Minibinder design against a DinB family protein from the PVC group

Target sequence: MPLTTVINESFDRSFTLYRDLIESIEESTLSSKLARLPSNTLGLQLWCVIGARESFSKAIQANQWSGFSCSLENTDNKVSVAEALHRSESAVSEALETIAEFSDVQNRLIIDLLEHEAAHHGQLIRYLYGLKLTIPASWKSKYALD

Starting binder sequence: QSREERLFEKLERLLERFEAGTQRVAQLGKRAGQSGSPADEEEFQRAMREFQREFGRDWQEFRREVARQ

Folding the sequences together gives this model.
């Protein structure tokens, strides 16, 4: 199996997890923090995911890191977050599609982004349990959650 | 066993380690969220840092091997 196919499949699984998450939560939850643990808002967690996708995608296409930025302006608006997640998926897919062979720098950026996706899965599971949110079926299946 | 088969086997093992790491971090995230305990949060954060460091290193090693082949 080609390496690029495996990479794309890994991102597609993560994209599905984040889409299912934003679909399942109430808009008011986006401004919520964990009560007993230090945390930012759930919306800021998703802002970080979106921003990393956008920033790493630009860096992959430019073959060098050029800083973090995020196009999401309103972390408390469910439609805005969902649209930004969708745009960020397209940015990743375009970056991976337009390059026939990746340099060492590009490979490191791609893997750092995949790690970032997975790291936020772990962080968001804290919110699922700490805020007693409905756990989407895809998250239950992926991580054996209850 | 051919060269391509050896490389795919190495990739499979790397992905297994990645998935195991993501599962461990997920379970520690669950525990920290359930308990609200600072000790559980600290263990989660330590596991997260370890996961990111270990996978990055494993991937670089695999990429170097592919380039030599």
């Amino acid at each position: 199996m080609p390496l690029t196919t495996v990479i794309n499949e890994s991102f597609d699984r993560s994209f599905t997890l984040y889409r299912d998450l934003i679909e399942s939560i109430e808009e008011s939850t986006l401004s919520s923090k964990l009560a007993r643990l230090p945390s930012n808002t759930l919306g800021l967690q998703l802002w970080c995911v979106i921003g990393a996708r956008e920033s790493f995608s630009k860096a992959i296409q430019a073959n060098q890191w050029s800083g973090f930025s995020c196009s999401l302006e309103n972390t408390d608006n469910k439609v805005s977050v969902a649209e930004a997640l969708h745009r960020s998926e397209s940015a990743v897919s375009e970056a991976l599609e337009t390059i026939a062979e990746f340099s060492d720098v590009q490979n490191r950026l791609i893997i750092d982004l995949l790690e970032h996706e997975a790291a936020h899965h772990g962080q968001l599971i804290r919110y699922l349990y700490g805020l007693k949110l409905t756990i989407p079926a895809s998250w239950k299946s992926k991580y054996a959650l209850d | 066993q051919s060269r391509e088969e050896r490389l795919f086997e190495k990739l499979e093992r790397l992905l297994e380690r990645f998935e195991a790491g993501t599962q461990r971090v997920a379970q520690l995230g669950k525990r920290a969220g359930q308990s609200g305990s600072p000790a559980d949060e600290e263990e989660f954060q330590r596991a997260m840092r370890e996961f990111q460091r270990e996978f990055g290193r494993d991937w670089q090693e695999f990429r170097r091997e592919v380039a030599r082949q």

Every structure and outcome described here is a computational prediction, not a measurement.

Trial 1. Gly33→Ser with Gln45→Glu is computed to be strongly unfavorable. In the starting binder, Gly33 on the first helix grazes target Arg126, Tyr129 and Gly130, while Gln45 on the second just reaches Arg126. The variant cannot be placed reliably on the target. There may be little room for a side chain at position 33, though neither mutation is tested alone.

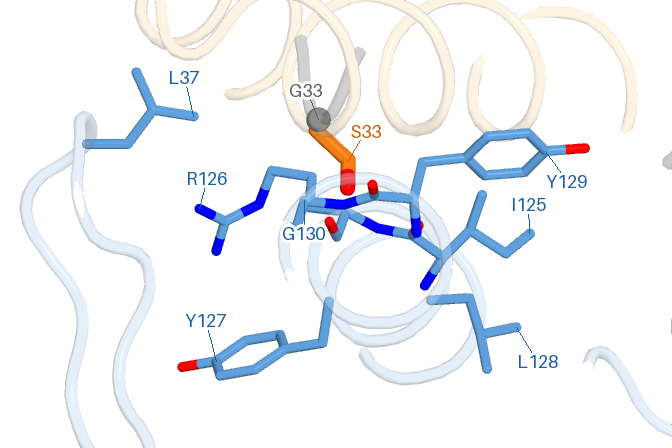
Gly33→Ser overlaid on the earlier pose, with the old residue in gray, the new one in orange, and target residues including Arg126, Tyr129 and Gly130 in blue. In every panel, a dashed line is a polar contact in that particular model; the discussion ignores those that don't recur across predictions.

Trial 2. Leu11→Ile, Gln23→Asn, Lys30→Glu and Ala32→Val are together computed to be highly unfavorable. The original first-helix residues touch target Leu3 and Val6 (Leu11), Lys142 and Tyr143 (Gln23), Tyr129 and Asp146 (Lys30), and Arg126 (Ala32). No dependable binding mode remains. The charge reversal is a plausible cause, since it puts an acid where Lys30 forms a salt bridge to Asp146.

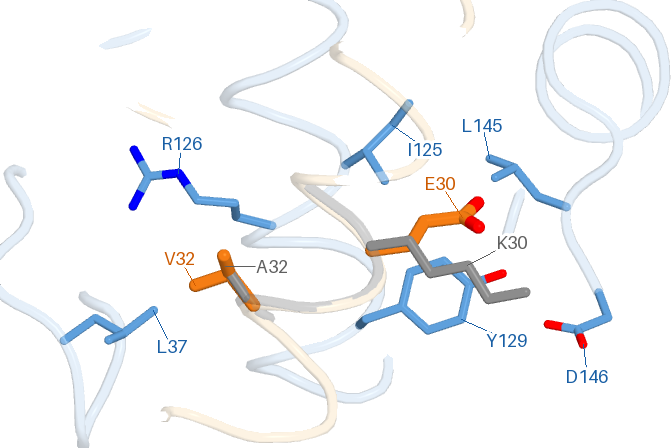
Lys30→Glu and Ala32→Val overlaid on the earlier pose, near target Arg126, Tyr129 and Asp146.

Trial 3. Glu41→Asn with Arg63→Gln is computed to be favorable, and both enter the running best. On the second helix, Asn41 keeps contact with target loop residue Leu37 and replaces a salt bridge to Arg126 with a hydrogen bond. Binder Gln63 stays against target Asn107 but gives up the salt bridge to Asp104. Neutral amides may cost less to take out of water, but the contacts alone do not explain the gain.

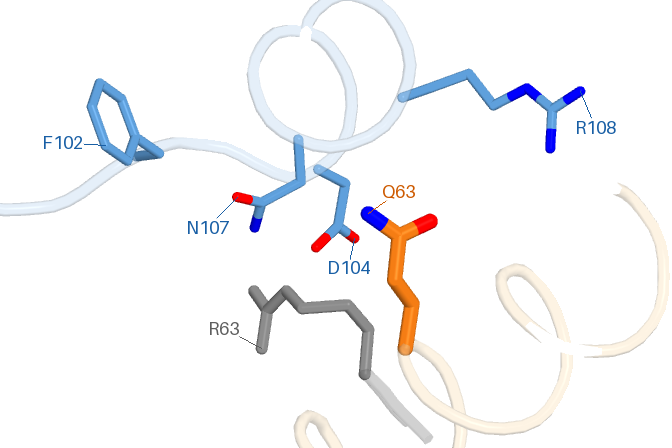
Arg63→Gln beside target Asp104, Asn107 and Arg108.

Trial 4. The pair Phe18→Gln and Asn41→Phe is computed to be markedly unfavorable. Binder Phe18 rests on target Leu114 and Ala118, whereas Gln18 finds no lasting partner, and binder Leu15 also loses target Val6. Phe41 lies against target Leu37 and Arg126 but cannot make the asparagine's hydrogen bond. Both the lost nonpolar packing and the lost bond could contribute.

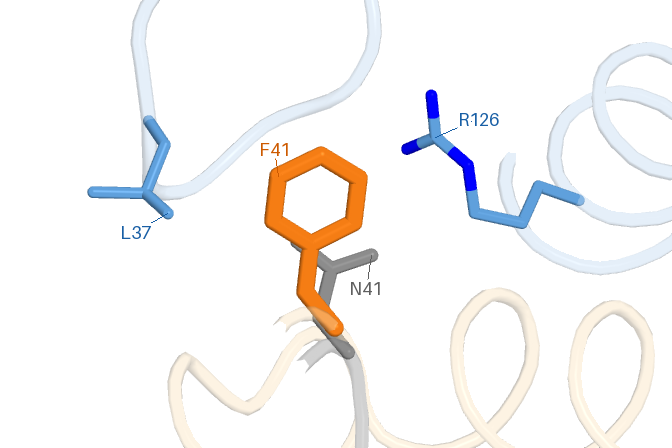
Asn41→Phe beside target Leu37 and Arg126.

Trial 5. Leu11→Lys with Phe18→Tyr is computed to be roughly neutral, so the running best stands. Lys11 still touches target Leu3, presumably through its hydrocarbon stem. Tyr18 loses target Ala118 but stays on Leu114 and hydrogen-bonds to its backbone, while binder Met48 gains target Gln123. Retaining an aromatic ring may be why tyrosine is tolerated here.

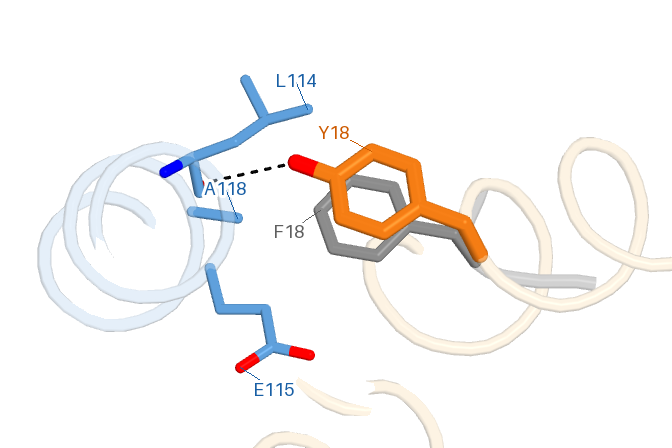
Phe18→Tyr near target Leu114, Glu115 and Ala118.

Trial 6. Combining Lys30→Tyr and Phe44→Val is computed to be strongly unfavorable. In the running best, Lys30 lies along target Tyr129 and pairs with Asp146, and Phe44 covers target Gly122, Gln123 and Arg126. The variant has no convincing docked position. Tyrosine lacks the positive charge, and valine is probably too short to fill the space over a helical glycine.

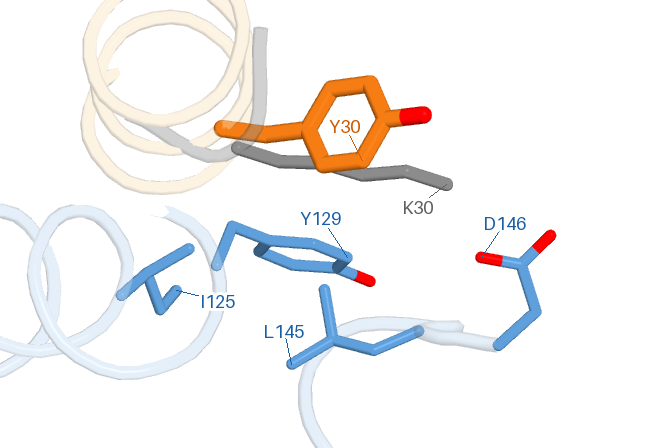
Lys30→Tyr near target Tyr129 and Asp146.

Trial 7. Phe8→Asp, Ala32→Gly, Gly33→Ala and Met48→Glu are computed to be unfavorable by a wide margin. Beforehand, binder Phe8, Ala32 and Met48 touch target Met1, Arg126 and Ala119, respectively; afterward, the placement is uncertain. Acids at nonpolar contacts, a helix-loosening glycine and added bulk at position 33 are all possible causes.

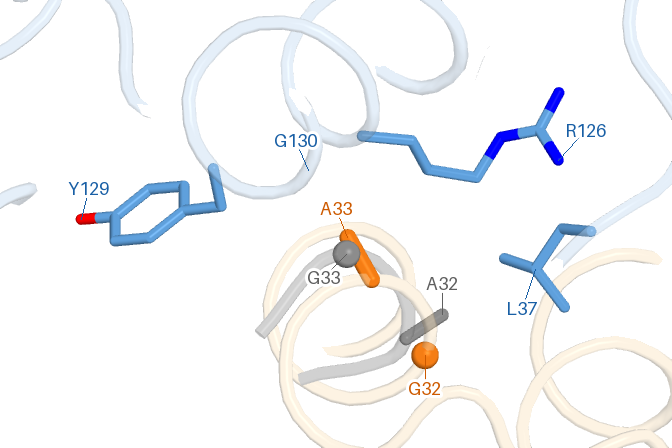
Gly33→Ala and Ala32→Gly near target Arg126, Tyr129 and Gly130.

Trial 8. Phe18→Tyr with Ala26→Asn is computed to be unfavorable. Asn26 keeps the alanine's contact with target Tyr143 and adds Ile125, while Tyr18 only skims target Leu114 and Ala118. Binder Gln45 gains a hydrogen bond to target Gln123, but binder Gln23 loses its bond to the target's Lys142 backbone and Phe51 leaves Ala118. Since Tyr18 is tolerated in trial 5, the larger, polar Asn26 is the likelier cause.

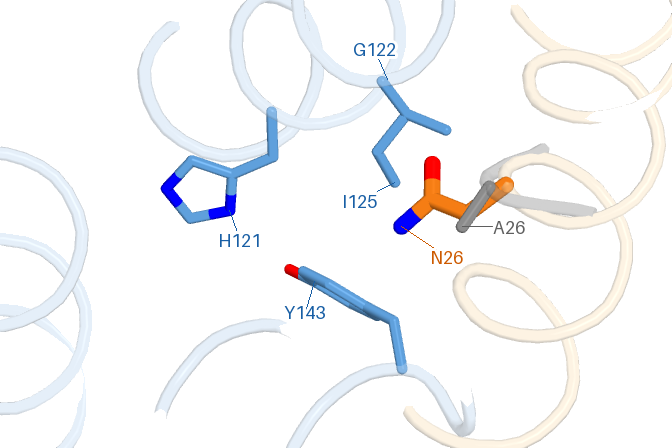
Ala26→Asn near target Ile125 and Tyr143.

Trial 9. Together, Gly33→Ile and Ser35→Trp are computed to be highly unfavorable. The small original residues only brush the target, Gly33 around Arg126, Tyr129 and Gly130, and Ser35 at loop residue Arg36. Their bulky replacements yield no reliable complex. This echoes the serine and alanine variants at position 33 and suggests that its light contact reflects a tight fit.

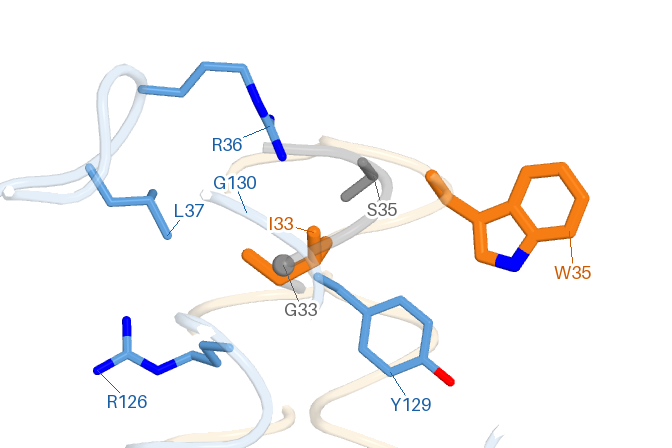
Gly33→Ile and Ser35→Trp near target Arg36, Arg126, Tyr129 and Gly130.

Trial 10. Phe44→Leu with Trp59→Leu is computed to be unfavorable. Leu44 retains target Arg126 but loses Gly122 and Gln123, and Leu59 retains target Ile111 but loses Ile7. New contacts from binder Thr22 to target Ala118, and from binder Gln45 and Met48 to target Gln123, apparently fail to make up for the surface the aromatic rings cover.

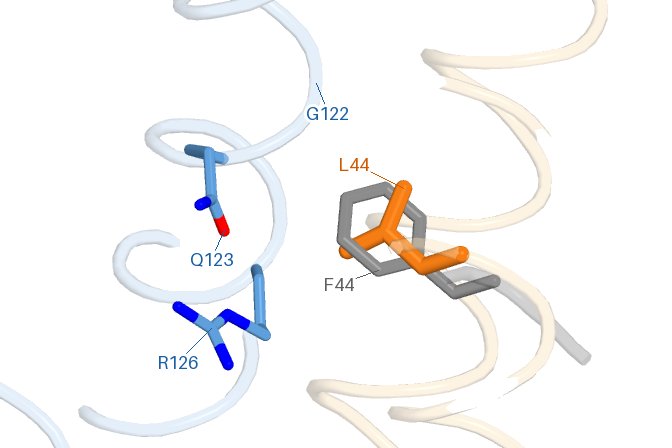
Phe44→Leu beside target Gly122, Gln123 and Arg126.

Trial 11. The pair Gln52→Lys and Gln60→Ser is computed to be favorable and joins the running best. Where Gln52 hardly reaches target Glu115 and Ala119, Lys52 settles against Glu115. Ser60 drops the glutamine's faint contact with target Arg108. A long, positive side chain plausibly suits the acidic Glu115, although no salt bridge is modelled and the serine may also contribute.

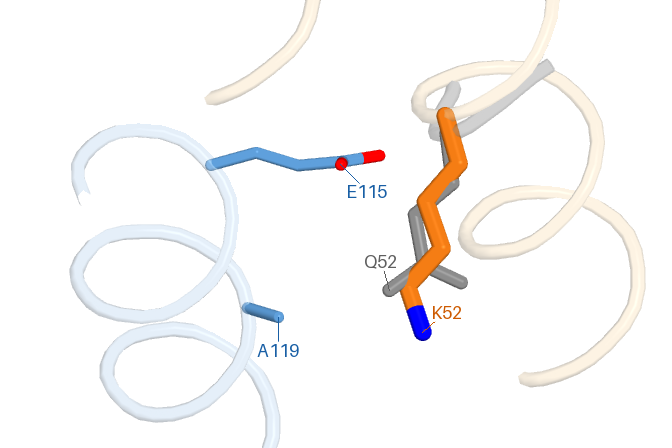
Gln52→Lys beside target Glu115 and Ala119.

Trial 12. Gly29→Glu with Lys52→Tyr is computed to be strongly unfavorable. Binder Gly29 sits lightly against target Gly122, Ile125 and Arg126, and Lys52 against target Glu115; the variant has no trustworthy placement. Glutamate may be too large for the gap between the helices, while tyrosine removes a positive charge beside an acid.

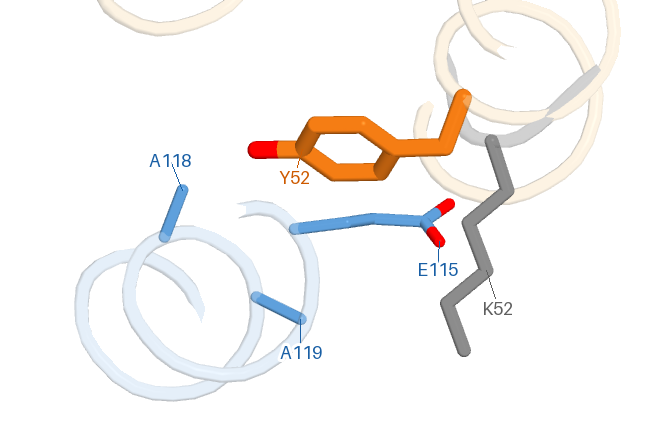
Lys52→Tyr overlaid on the earlier pose, near target Glu115, Ala118 and Ala119.

Trial 13. Gly29→Ala and Trp59→Leu are computed to make little difference and are not kept. The added methyl of Ala29 makes firmer contact with target Gly122 and Ile125. Leu59 holds target Ile111 and trades Asn107 for Arg108. Binder Phe8, Leu15 and Gln63 gain contacts, while Phe51 loses target Ala118. Tolerance of Leu59 here points to Phe44→Leu as the likelier problem in trial 10.

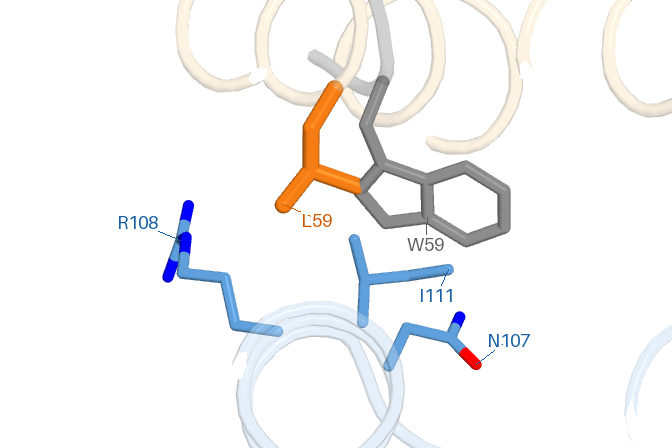
Trp59→Leu near target Asn107, Arg108 and Ile111.

Trial 14. Leu11→Phe, Gln45→Glu, Phe55→Leu and Gly56→Phe are computed to be favorable, and all are carried forward. Phe11 extends the leucine's contact with target Leu3 to Val6 and Ile7. Phe56 reaches target Ile111 and Asp112 where glycine has no stable contact, and Leu55 preserves packing on target Ile111 and Glu115. Broader nonpolar coverage may explain the gain, though no mutation is isolated. Glu45 loses a marginal contact with target Arg126, and its acceptance here further implicates Ser33 in trial 1.

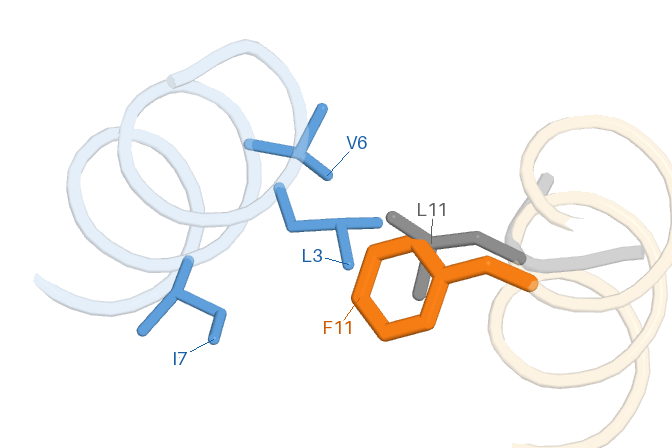
Leu11→Phe beside target Leu3, Val6 and Ile7.

Trial 15. Phe44→Val with Lys52→Arg is computed to be markedly unfavorable. Val44 loses the ring's hold on target Gly122, Gln123 and Arg126. Arg52 stays on target Glu115 and adds a salt bridge to Asp112, and binder Thr22, Glu45 and Gln63 also gain contacts. The missing ring is therefore the more probable cause, consistent with trials 6 and 10.

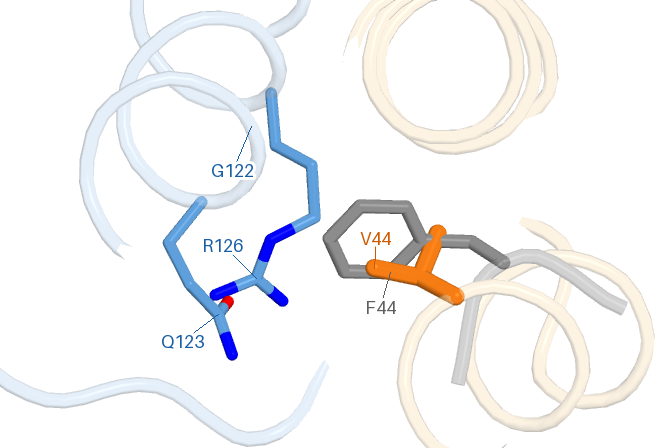
Phe44→Val near target Gly122, Gln123 and Arg126.

Trial 16. The combination of Gln23→Phe and Trp59→Phe is computed to be about neutral and is not adopted. Phe23 gives up the hydrogen bond to the target's Lys142 backbone but keeps Tyr143 and adds Ala144, so packing may offset the lost bond. Phe59 retains target Asn107 and Ile111 and adds Arg108, suggesting that a smaller ring suffices.

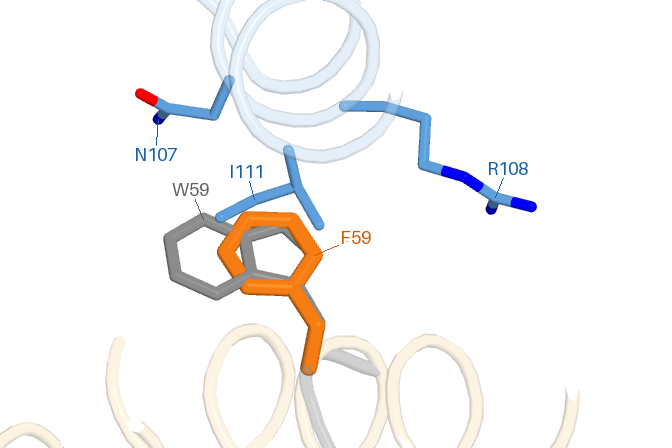
Trp59→Phe beside target Asn107, Arg108 and Ile111.

Trial 17. Phe11→Tyr, Glu19→Gln, Ala26→Ile and Phe62→Leu are computed to be highly unfavorable as a group. Tyr11 loses target Val6 and Ile7, Leu62 loses target Leu3, and neutral Gln19 forfeits salt bridges to target Arg13 and Lys142. Ile26 adds target His121 and Ile125, but the hydrogen bond from binder Gln23 shifts from the Lys142 backbone to that of Tyr143, and binder Gln27 loses its own bond there. As in trial 8, bulk at position 26 may displace its neighbors, though the other losses could matter as much.

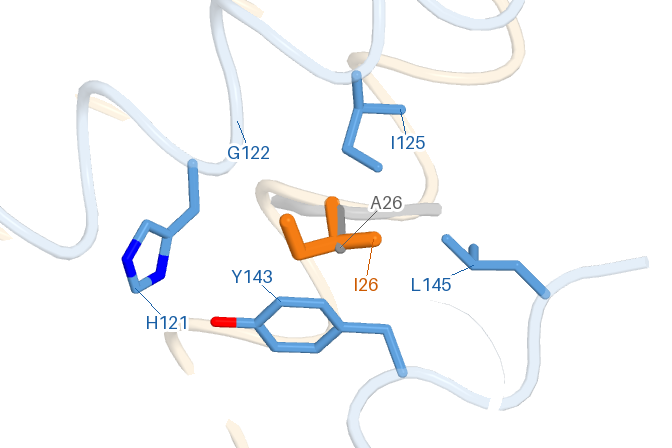
Ala26→Ile near target His121, Ile125 and Tyr143.

Trial 18. Phe11→Ser with Met48→Gln is computed to be essentially neutral, leaving the running best unchanged. Ser11 gives up the ring's packing and only grazes target Pro2 and Leu3, while binder Trp59 picks up target Leu3 and Ile7. Gln48 replaces methionine's packing with hydrogen bonds to target Gln123 and the Ala119 backbone. These gains may compensate, or the ring at position 11 may be dispensable.

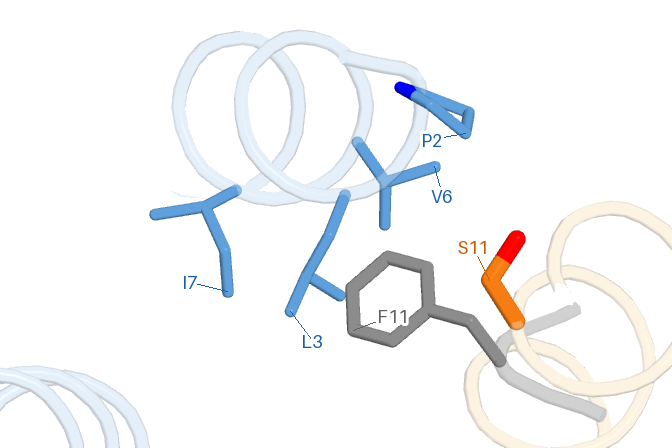
Phe11→Ser near target Pro2, Leu3, Val6 and Ile7.

The best design overall comes from trial 14 and is computed to be far more favorable than the start. It carries Leu11→Phe, Glu41→Asn, Gln45→Glu, Gln52→Lys, Phe55→Leu, Gly56→Phe, Gln60→Ser and Arg63→Gln.

Final binder sequence: QSREERLFEKFERLLERFEAGTQRVAQLGKRAGQSGSPADNEEFERAMREFKRELFRDWSEFQREVARQ

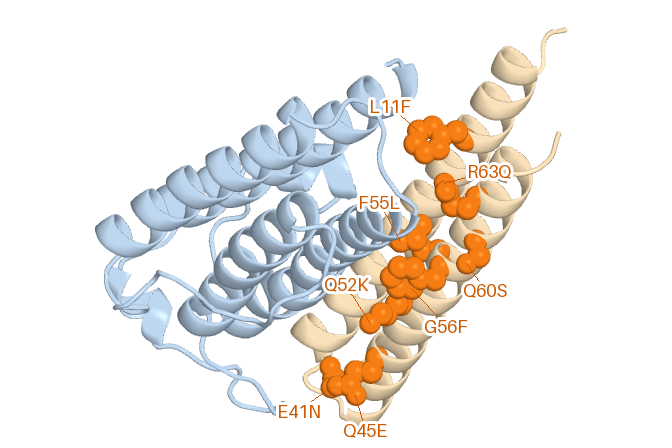
The final complex, with the target in pale blue, the binder in pale orange and side chains that differ from the start as orange spheres.

The predictions favor aromatic residues at the center of the interface: binder Phe44 over target Gly122, Gln123 and Arg126, and Phe18, or possibly tyrosine, against target Leu114. Nonpolar side chains at binder positions 55, 56 and 59 suit target Ile111. Binder Phe11 covers target Leu3, Val6 and Ile7, although positions 11, 23 and 48 appear to accept quite different chemistry.

Among polar contacts, the favored design pairs binder Glu19 with target Arg13 and Lys142, binder Lys30 with target Asp146, and binder Lys52 with target Glu115. Neutral amides suffice at binder positions 41 and 63, which hydrogen-bond to target Arg126 and Asp104, respectively, in the final model.

Where the first helix approaches target Ile125 through Gly130 and Tyr143, the predictions favor small binder residues: alanine at 26, glycine or alanine at 29, and glycine at 33. They argue against adding more bulk there, shrinking Phe44, removing the ring at 18, or losing the charges at 19 and 30. Because every trial combines mutations, each of these preferences remains an inference.